# Refining a nanobody against an ArsR-type helix-turn-helix protein

## The starting design

The target is a bacterial HTH arsR-type domain-containing protein, and the binder is a 118-residue nanobody (VHH).

Target sequence: MPRQPQSPEPDEIELGAVLSALADPHRRRVVRALVHDVDASERSCTSFGLDLSKSTRSHHFKVLREAGLVRQVDRGNRSGVTLRRQDLDARFPGLLALIGDEDGD

Starting nanobody: EVQLQESGGGLVQAGGSLRLSCAASGSTFSTSFMGWYRQAPGKQREVVAVISSRGSTLYVDSVKGRFTISRDNAKNTVYLQMNSLKPEDTAVYYCNVVGGEYGPAGEWGKGTLVTVSS

Co-folded model of the target and the binder:
Amino acid sequence: MPRQPQSPEPDEIELGAVLSALADPHRRRVVRALVHDVDASERSCTSFGLDLSKSTRSHHFKVLREAGLVRQVDRGNRSGVTLRRQDLDARFPGLLALIGDEDGD
Amino acid sequence: EVQLQESGGGLVQAGGSLRLSCAASGSTFSTSFMGWYRQAPGKQREVVAVISSRGSTLYVDSVKGRFTISRDNAKNTVYLQMNSLKPEDTAVYYCNVVGGEYGPAGEWGKGTLVTVSS
């Protein structure tokens, strides 16, 4: 297993991979919620209203992490999630505005 | 099911322009993100431009300032205006729905070939 986890460096983030990660409505809900929180507050992985098993939820955050959309922080008794906003804005100007523009219901 | 038909490709000299069209049928086009993709010979298909259901746009760096994606929801059509074309833009261009609940296989159209000569 590689020493570094499955998160791309900022210059390795690929737009196609980001869009593929956003194909799932649960992952879109997570990312859109993070985009709308412009204070970049860390949120618990359980705070997004996903009615999913722990293993399914963990899978979704793994996909988001590997695409370069989010960073997870281990807080011991829970995982915190933040959007990689600065990296994404630098790499793809306009991407986060586009994600936030989707009609998320 | 979503059926996509790309058109407007052709042979053009460097510096020239083409306008691609993508007609979509039988779908929730007006609520979908749409994208243009391209695949050069021996390369992976890559995203070129994306347009949200509300008209916000995003482009990869290599085409920014030269390509413009647009949509006409009344006609269920997405367009790609390509200006200042370069030989490296040579590829088969595809449109598709971006993200969402759409099925996987069979949603790509045949594409439309753009060849840019030097």

Numbering is sequential along each chain. All structures and effects here are computed, and none has been measured in the laboratory.

The nanobody initially rests on a patch of target leucines. Its framework Val47 meets Leu15 and Leu19, and Val98 of CDR3 also lies against Leu19. In CDR2, Leu58 covers the target's Leu15 and Leu95, while Val50 and Ser56 meet its Leu98. Phe33 of CDR1 spans target Leu98 and Glu102. The binder's Ser52 and Ser56 hydrogen-bond to target Asp101, and Arg54 bonds to that residue's backbone.

Each step changes the nanobody and compares the result with the incumbent, the best design so far.

## Step 1: p.Val98Glu

The predicted outcome of p.Val98Glu is no real change in binding. This CDR3 valine rests against target Leu19, whereas glutamate only grazes it. Trading that hydrophobic contact for a charge seems to cost little. The starting design remains the incumbent.

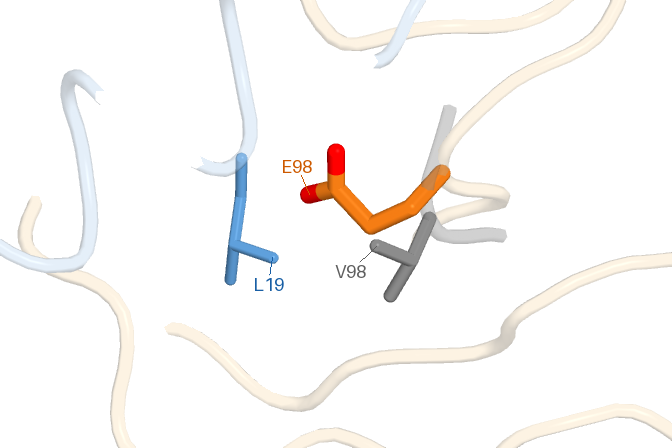
The p.Val98Glu change beside target Leu19, with the old side chain gray, the new one orange and target residues blue. The close-ups each come from a single predicted structure, whose polar contacts are dashed; the discussion ignores those that don't recur across predictions.

## Step 2: p.Gly99Phe and p.Gly103Trp

The model places p.Gly99Phe with p.Gly103Trp above the incumbent. Of these CDR3 glycines, Gly99 only brushes target Ala23 and Gly103 makes no lasting contact. Now the nanobody repositions, with Phe99 against the target's Leu19, Leu22 and Arg28, and Trp103 against Ala23. The rings plausibly bury surface that glycine leaves open, though this step cannot divide the credit. Both are carried forward.

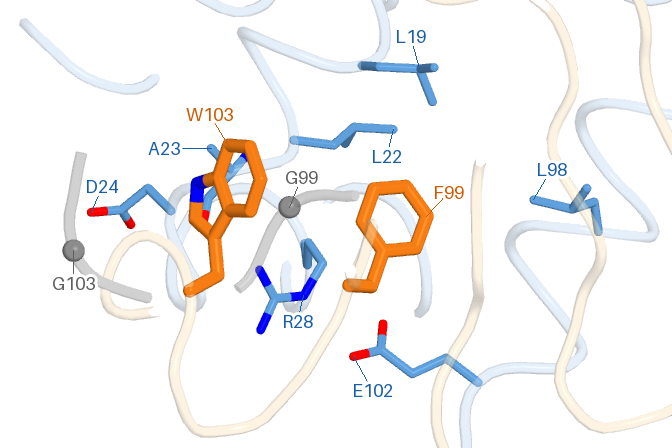
The p.Gly99Phe and p.Gly103Trp changes with target residues including Leu19, Leu22, Ala23 and Arg28.

## Step 3: p.Trp103Lys

Our calculations indicate that p.Trp103Lys is neutral toward complex formation. Lysine gives up tryptophan's contact with target Ala23, and a salt bridge between binder Arg54 and target Asp101 also disappears. Neither appears essential here. The incumbent keeps Trp103.

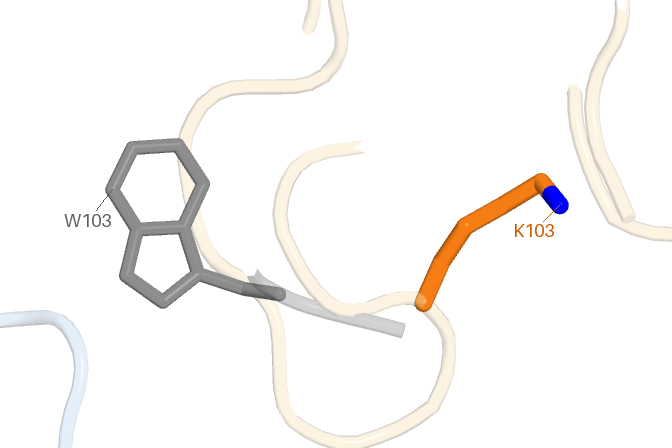
The p.Trp103Lys change, with the old binder laid onto the new pose and no target residue near enough to draw.

## Step 4: p.Trp103Pro

For the p.Trp103Pro variant, the predicted strength of binding persists. Proline also loses touch with target Ala23. That such a small, rigid residue serves about as well suggests that Phe99 supplies most of the benefit in step 2. The incumbent stands.

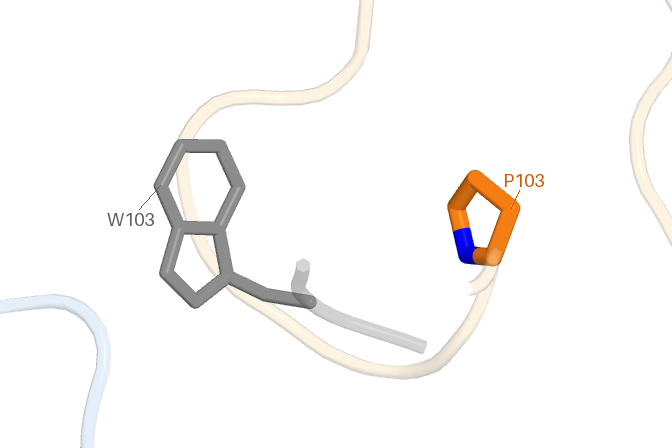
The p.Trp103Pro change, with the old binder laid onto the new pose and no target residue within drawing range.

## Step 5: p.Phe99Asp

The computed outcome of p.Phe99Asp is a loss of binding. Phenylalanine engages the target's Leu19, Leu22 and Arg28, but aspartate holds none of them, despite a charge that could complement the arginine. The site appears to reward nonpolar bulk, so Phe99 stays.

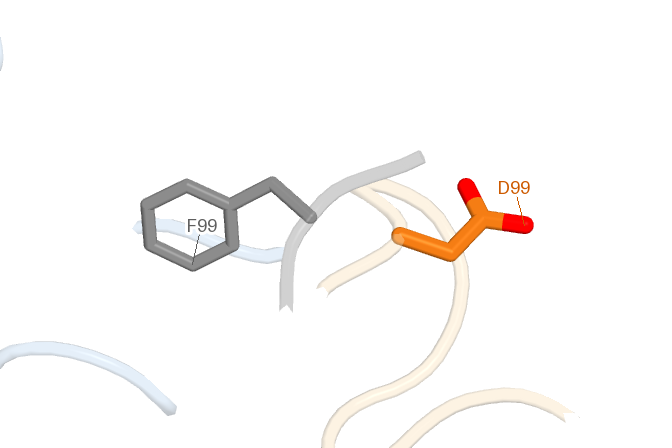
The p.Phe99Asp change, with the old binder laid onto the new pose and no target residue close enough to show.

## Step 6: p.Ser53Asn

Modelling puts p.Ser53Asn ahead of the incumbent. This CDR2 serine has no consistent contact, while asparagine just reaches the target's Asp101, Glu102 and Gly104. A polar amide may suit this acidic tail, but such light contacts hardly explain the gain, especially as binder Arg54 loses a salt bridge to target Asp103. Asn53 joins the incumbent.

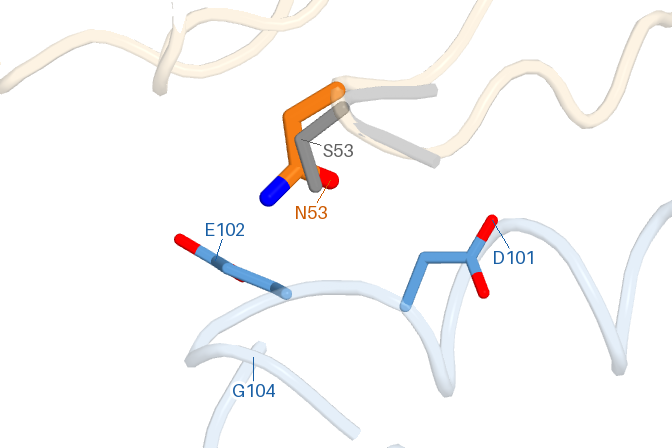
The p.Ser53Asn change near target Asp101, Glu102 and Gly104.

## Step 7: p.Val98Ile

Calculation suggests that p.Val98Ile neither favors nor disfavors the complex. Although larger, isoleucine does not maintain valine's contact with target Leu19. As in step 1, that contact seems dispensable. Val98 is retained.

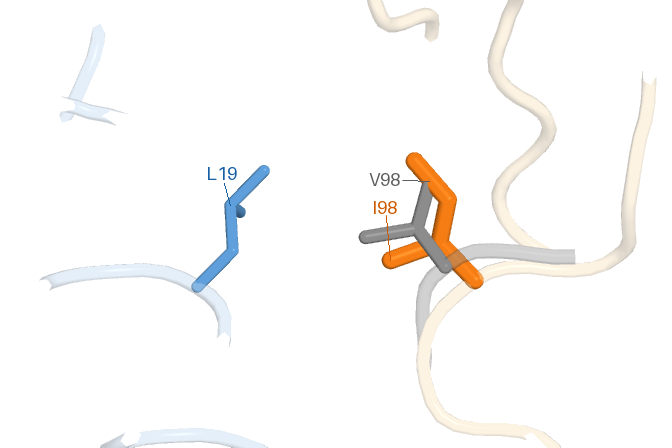
The p.Val98Ile change beside target Leu19.

## Step 8: p.Ser56Lys

With p.Ser56Lys, the modelled strength of binding shrinks. The CDR2 serine lies against target Leu98 and hydrogen-bonds to Asp101. Lysine forms a salt bridge with Asp101 instead and loses the leucine contact. A long, flexible cation is apparently a poor substitute for a compact hydroxyl, even beside an acid. Ser56 stays.

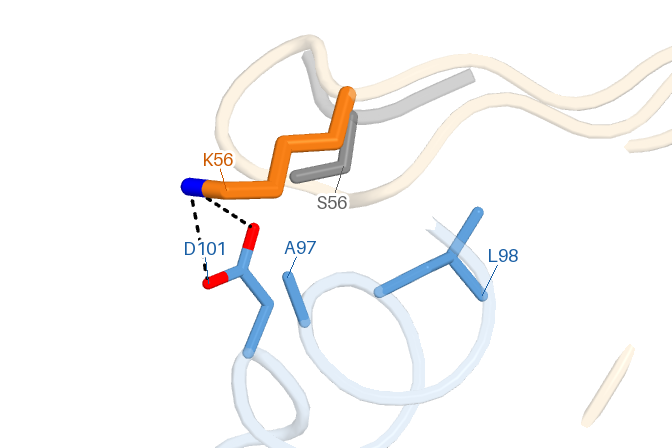
The p.Ser56Lys change with target Ala97, Leu98 and Asp101.

## Step 9: p.Ser52Ala

The expected result of p.Ser52Ala is weaker binding. Alanine preserves this CDR2 position's contact with target Leu98 but loses both the packing and the hydrogen bond with Asp101. Binder Phe33 also parts from Asp101. Since only a hydroxyl is removed, that group probably helps hold the aspartate in place. The incumbent keeps Ser52.

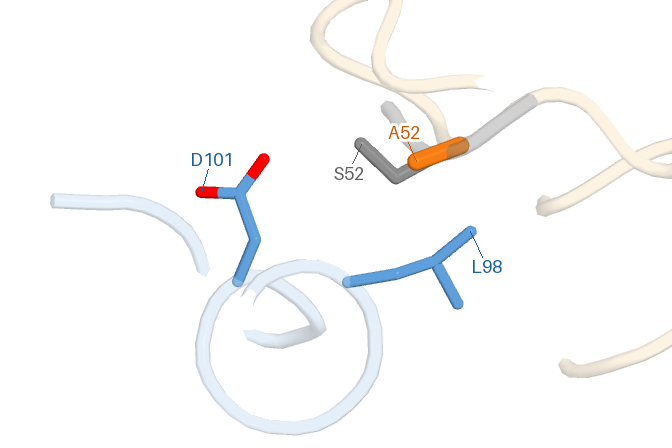
The p.Ser52Ala change with target Leu98 and Asp101.

## Step 10: p.Phe33Met and p.Asn53Gln

The prediction for p.Phe33Met with p.Asn53Gln falls below the incumbent. In CDR1, Phe33 spans the target's Leu98, Asp101 and Glu102, whereas methionine retains only Leu98. Gln53 settles against Glu102, replacing asparagine's glancing contacts. Binder Phe99 also reaches Glu102, while Ser56 leaves Leu98. Losing the broad ring may be the cost, but either change could be responsible. Neither is kept.

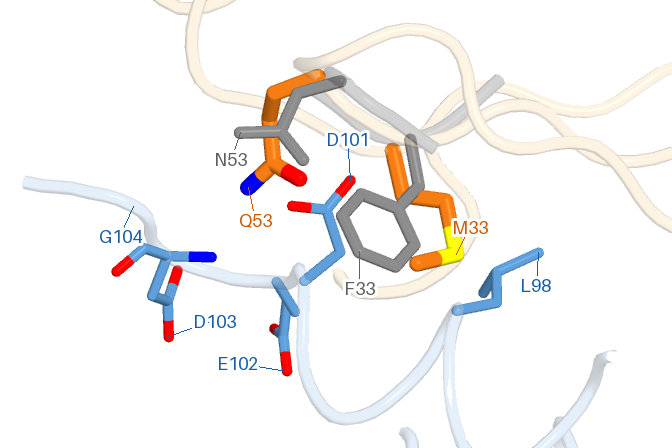
The p.Phe33Met and p.Asn53Gln changes with target Leu98 and the stretch from Asp101 to Gly104.

## Step 11: p.Phe99Pro

Our calculations indicate that p.Phe99Pro strongly disfavors complex formation. Phenylalanine's packing with target Leu19, Leu22 and Arg28 gives way to faint contact with Leu22 and Ala23. Like aspartate, proline seems too short to fill the site, and it may also distort CDR3. Phe99 remains.

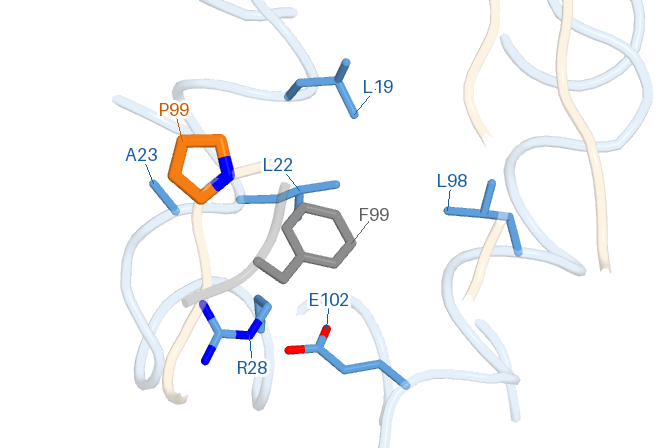
The p.Phe99Pro change with target residues including Leu19, Leu22, Ala23 and Arg28.

## Step 12: p.Trp103Met

For p.Trp103Met, computed binding strength holds steady. In the current incumbent's model, Trp103 has no persistent hold on the target, and methionine has none either. Binder Arg54 regains its salt bridge to target Asp103 without evident benefit. The incumbent is unchanged.

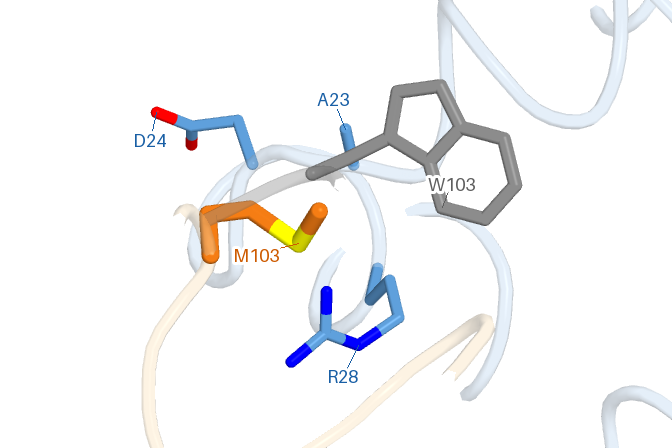
The p.Trp103Met change, with the old binder laid onto the new pose, near target Ala23, Asp24 and Arg28.

## Step 13: p.Leu58Val

The predicted outcome of p.Leu58Val is a large gain in binding. At this CDR2 position, both side chains meet the target's Leu15, Phe92 and Leu95. Elsewhere, binder Arg54 bridges to target Asp103, and binder Val98 leaves Leu19. The contacts do not explain so large a gain, since the same bridge brought no evident benefit in step 12. Perhaps the shorter, beta-branched valine fits the hydrophobic patch more comfortably. Val58 is carried forward.

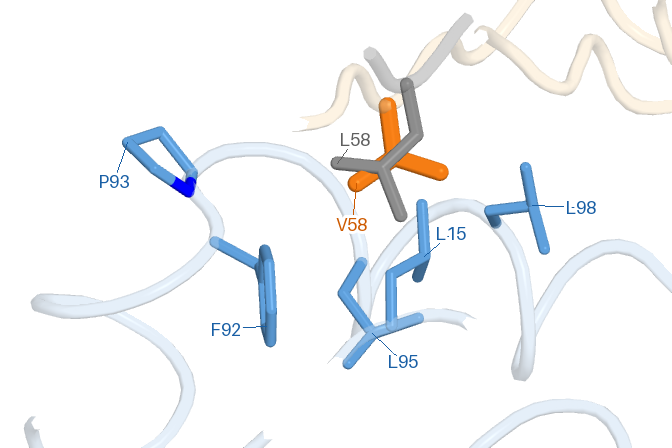
The p.Leu58Val change among target residues including Leu15, Phe92 and Leu95.

## Step 14: p.Ser56Tyr

The model ranks p.Ser56Tyr below the incumbent. Serine now touches target Ala97 and Leu98 while hydrogen-bonding to Asp101. Tyrosine lies against all three but lacks the bond, and binder Arg54 switches its salt bridge from target Asp103 to Asp101. Added bulk apparently cannot replace a well-placed hydroxyl. Ser56 is retained.

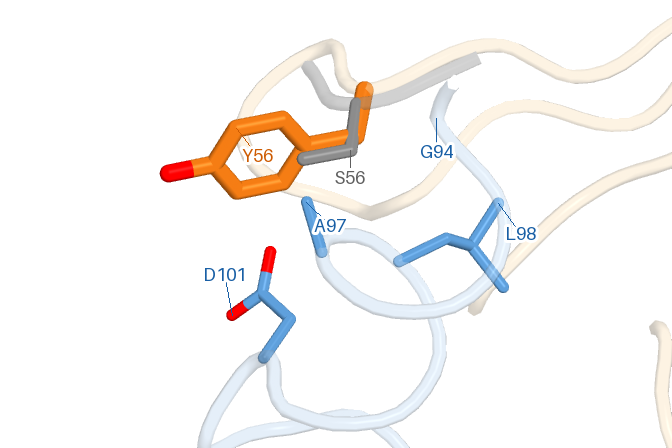
The p.Ser56Tyr change with target Gly94, Ala97, Leu98 and Asp101.

## Step 15: p.Arg54Lys and p.Ser56Gly

By our calculations, p.Arg54Lys with p.Ser56Gly disfavors the complex. Lysine preserves arginine's contact with target Asp101 and its salt bridge to Asp103. Glycine loses serine's hydrogen bond and only skims target Leu98 and Asp101. That makes position 56 the likelier cause, although the two changes are not tested separately. Both are dropped.

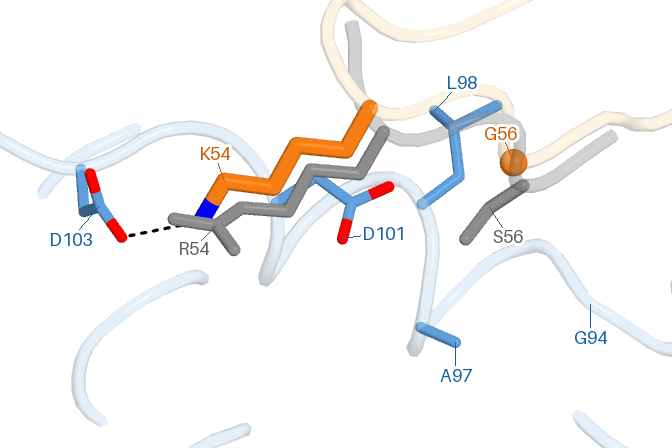
The p.Arg54Lys and p.Ser56Gly changes with target residues including Ala97, Leu98, Asp101 and Asp103.

## Step 16: p.Arg54Tyr and p.Ser56Phe

With p.Arg54Tyr and p.Ser56Phe, predicted binding strength shrinks sharply. The variant cannot be placed reliably on the target, so its contacts are unknown. The changes remove the charge that pairs with target Asp103 and the hydroxyl that bonds to Asp101, and two rings may also crowd this acidic stretch. The incumbent stands.

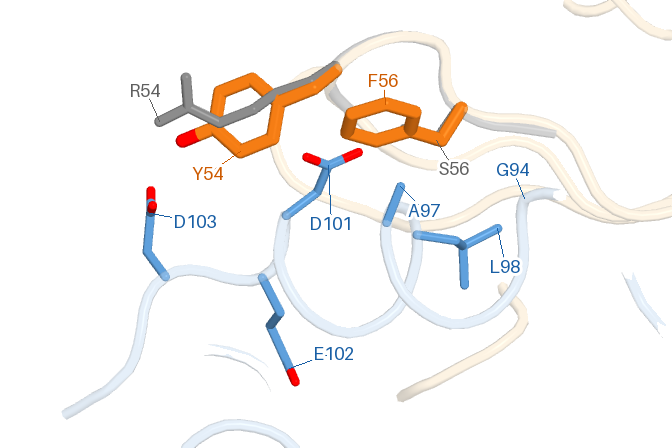
The p.Arg54Tyr and p.Ser56Phe variant laid onto the earlier design's pose, near target residues including Leu98, Asp101 and Asp103.

## Step 17: p.Ser56Leu

The modelled outcome of p.Ser56Leu is a loss of binding. Leucine contacts target Ala97, Leu98 and Asp101 but cannot make serine's hydrogen bond. Binder Val50 loses its packing with Leu98, and Ser52 its packing with Asp101. New contacts, an Arg54 salt bridge to Asp101 and binder Val98 against Leu19, do not seem to compensate. Ser56 stays, as the common thread among its replacements is the missing hydrogen bond.

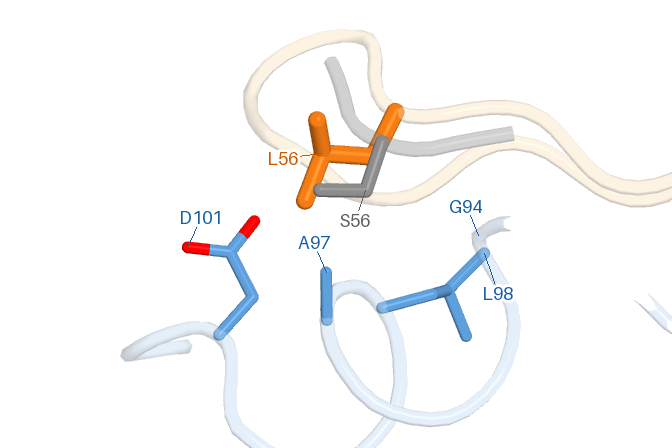
The p.Ser56Leu change with target Gly94, Ala97, Leu98 and Asp101.

## Step 18: p.Trp103Phe

Modelling places p.Trp103Phe level with the incumbent. Tryptophan now lies along the target's Leu19, Ser20 and Ala23, and phenylalanine sustains none of these contacts. Even a visible interaction can apparently contribute little. Trp103 remains.

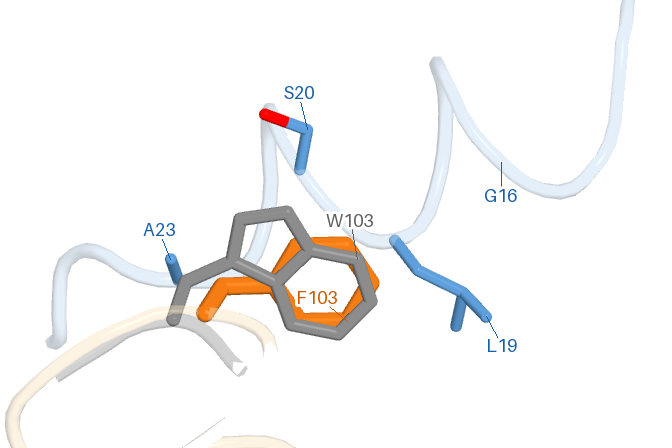
The p.Trp103Phe change with target Gly16, Leu19, Ser20 and Ala23.

## Step 19: p.Tyr102Gly

Our calculations find p.Tyr102Gly neutral toward complex formation. Neither residue at this CDR3 position engages the target consistently, which probably explains why the ring can go. The incumbent keeps Tyr102.

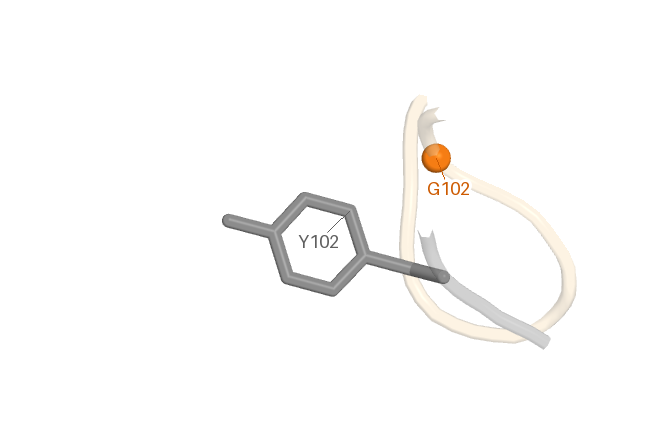
The p.Tyr102Gly change, with no target residue near enough to draw.

## The resulting design

The best design is the incumbent from step 13, carrying p.Ser53Asn, p.Leu58Val, p.Gly99Phe and p.Gly103Trp. It is predicted to bind far better than the start, with a confidently modelled interface.

Final nanobody: EVQLQESGGGLVQAGGSLRLSCAASGSTFSTSFMGWYRQAPGKQREVVAVISNRGSTVYVDSVKGRFTISRDNAKNTVYLQMNSLKPEDTAVYYCNVVFGEYWPAGEWGKGTLVTVSS

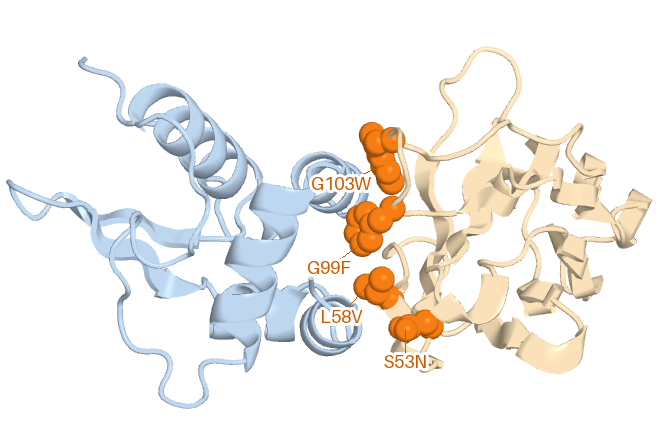
The whole final complex, with the target pale blue, the binder pale orange and side chains that differ from the start as orange spheres.

## What this target wants from a binder

The predictions favor nonpolar side chains sized to the target's hydrophobic surface. At binder position 99, a large ring covers target Leu19, Leu22 and Arg28, and aspartate and proline are best avoided. At position 58, valine is strongly preferred to leucine against target Leu15, Phe92 and Leu95.

Around target Asp101, the predictions favor small hydrogen-bond donors at binder Ser52 and Ser56. Avoid removing the hydroxyl at 52 or putting lysine, tyrosine or leucine at 56. Asparagine is preferred to serine at 53, for unclear reasons. The ring of Phe33 and a positive charge at 54 look worth keeping, though both were altered only in paired changes.

Binder Val47, Val50 and Val60 also meet the target's leucines, and Asp61 forms a salt bridge with target Arg91, but none of these was varied. Binder positions 98, 102 and 103 tolerate the replacements tried, with little predicted gain or loss.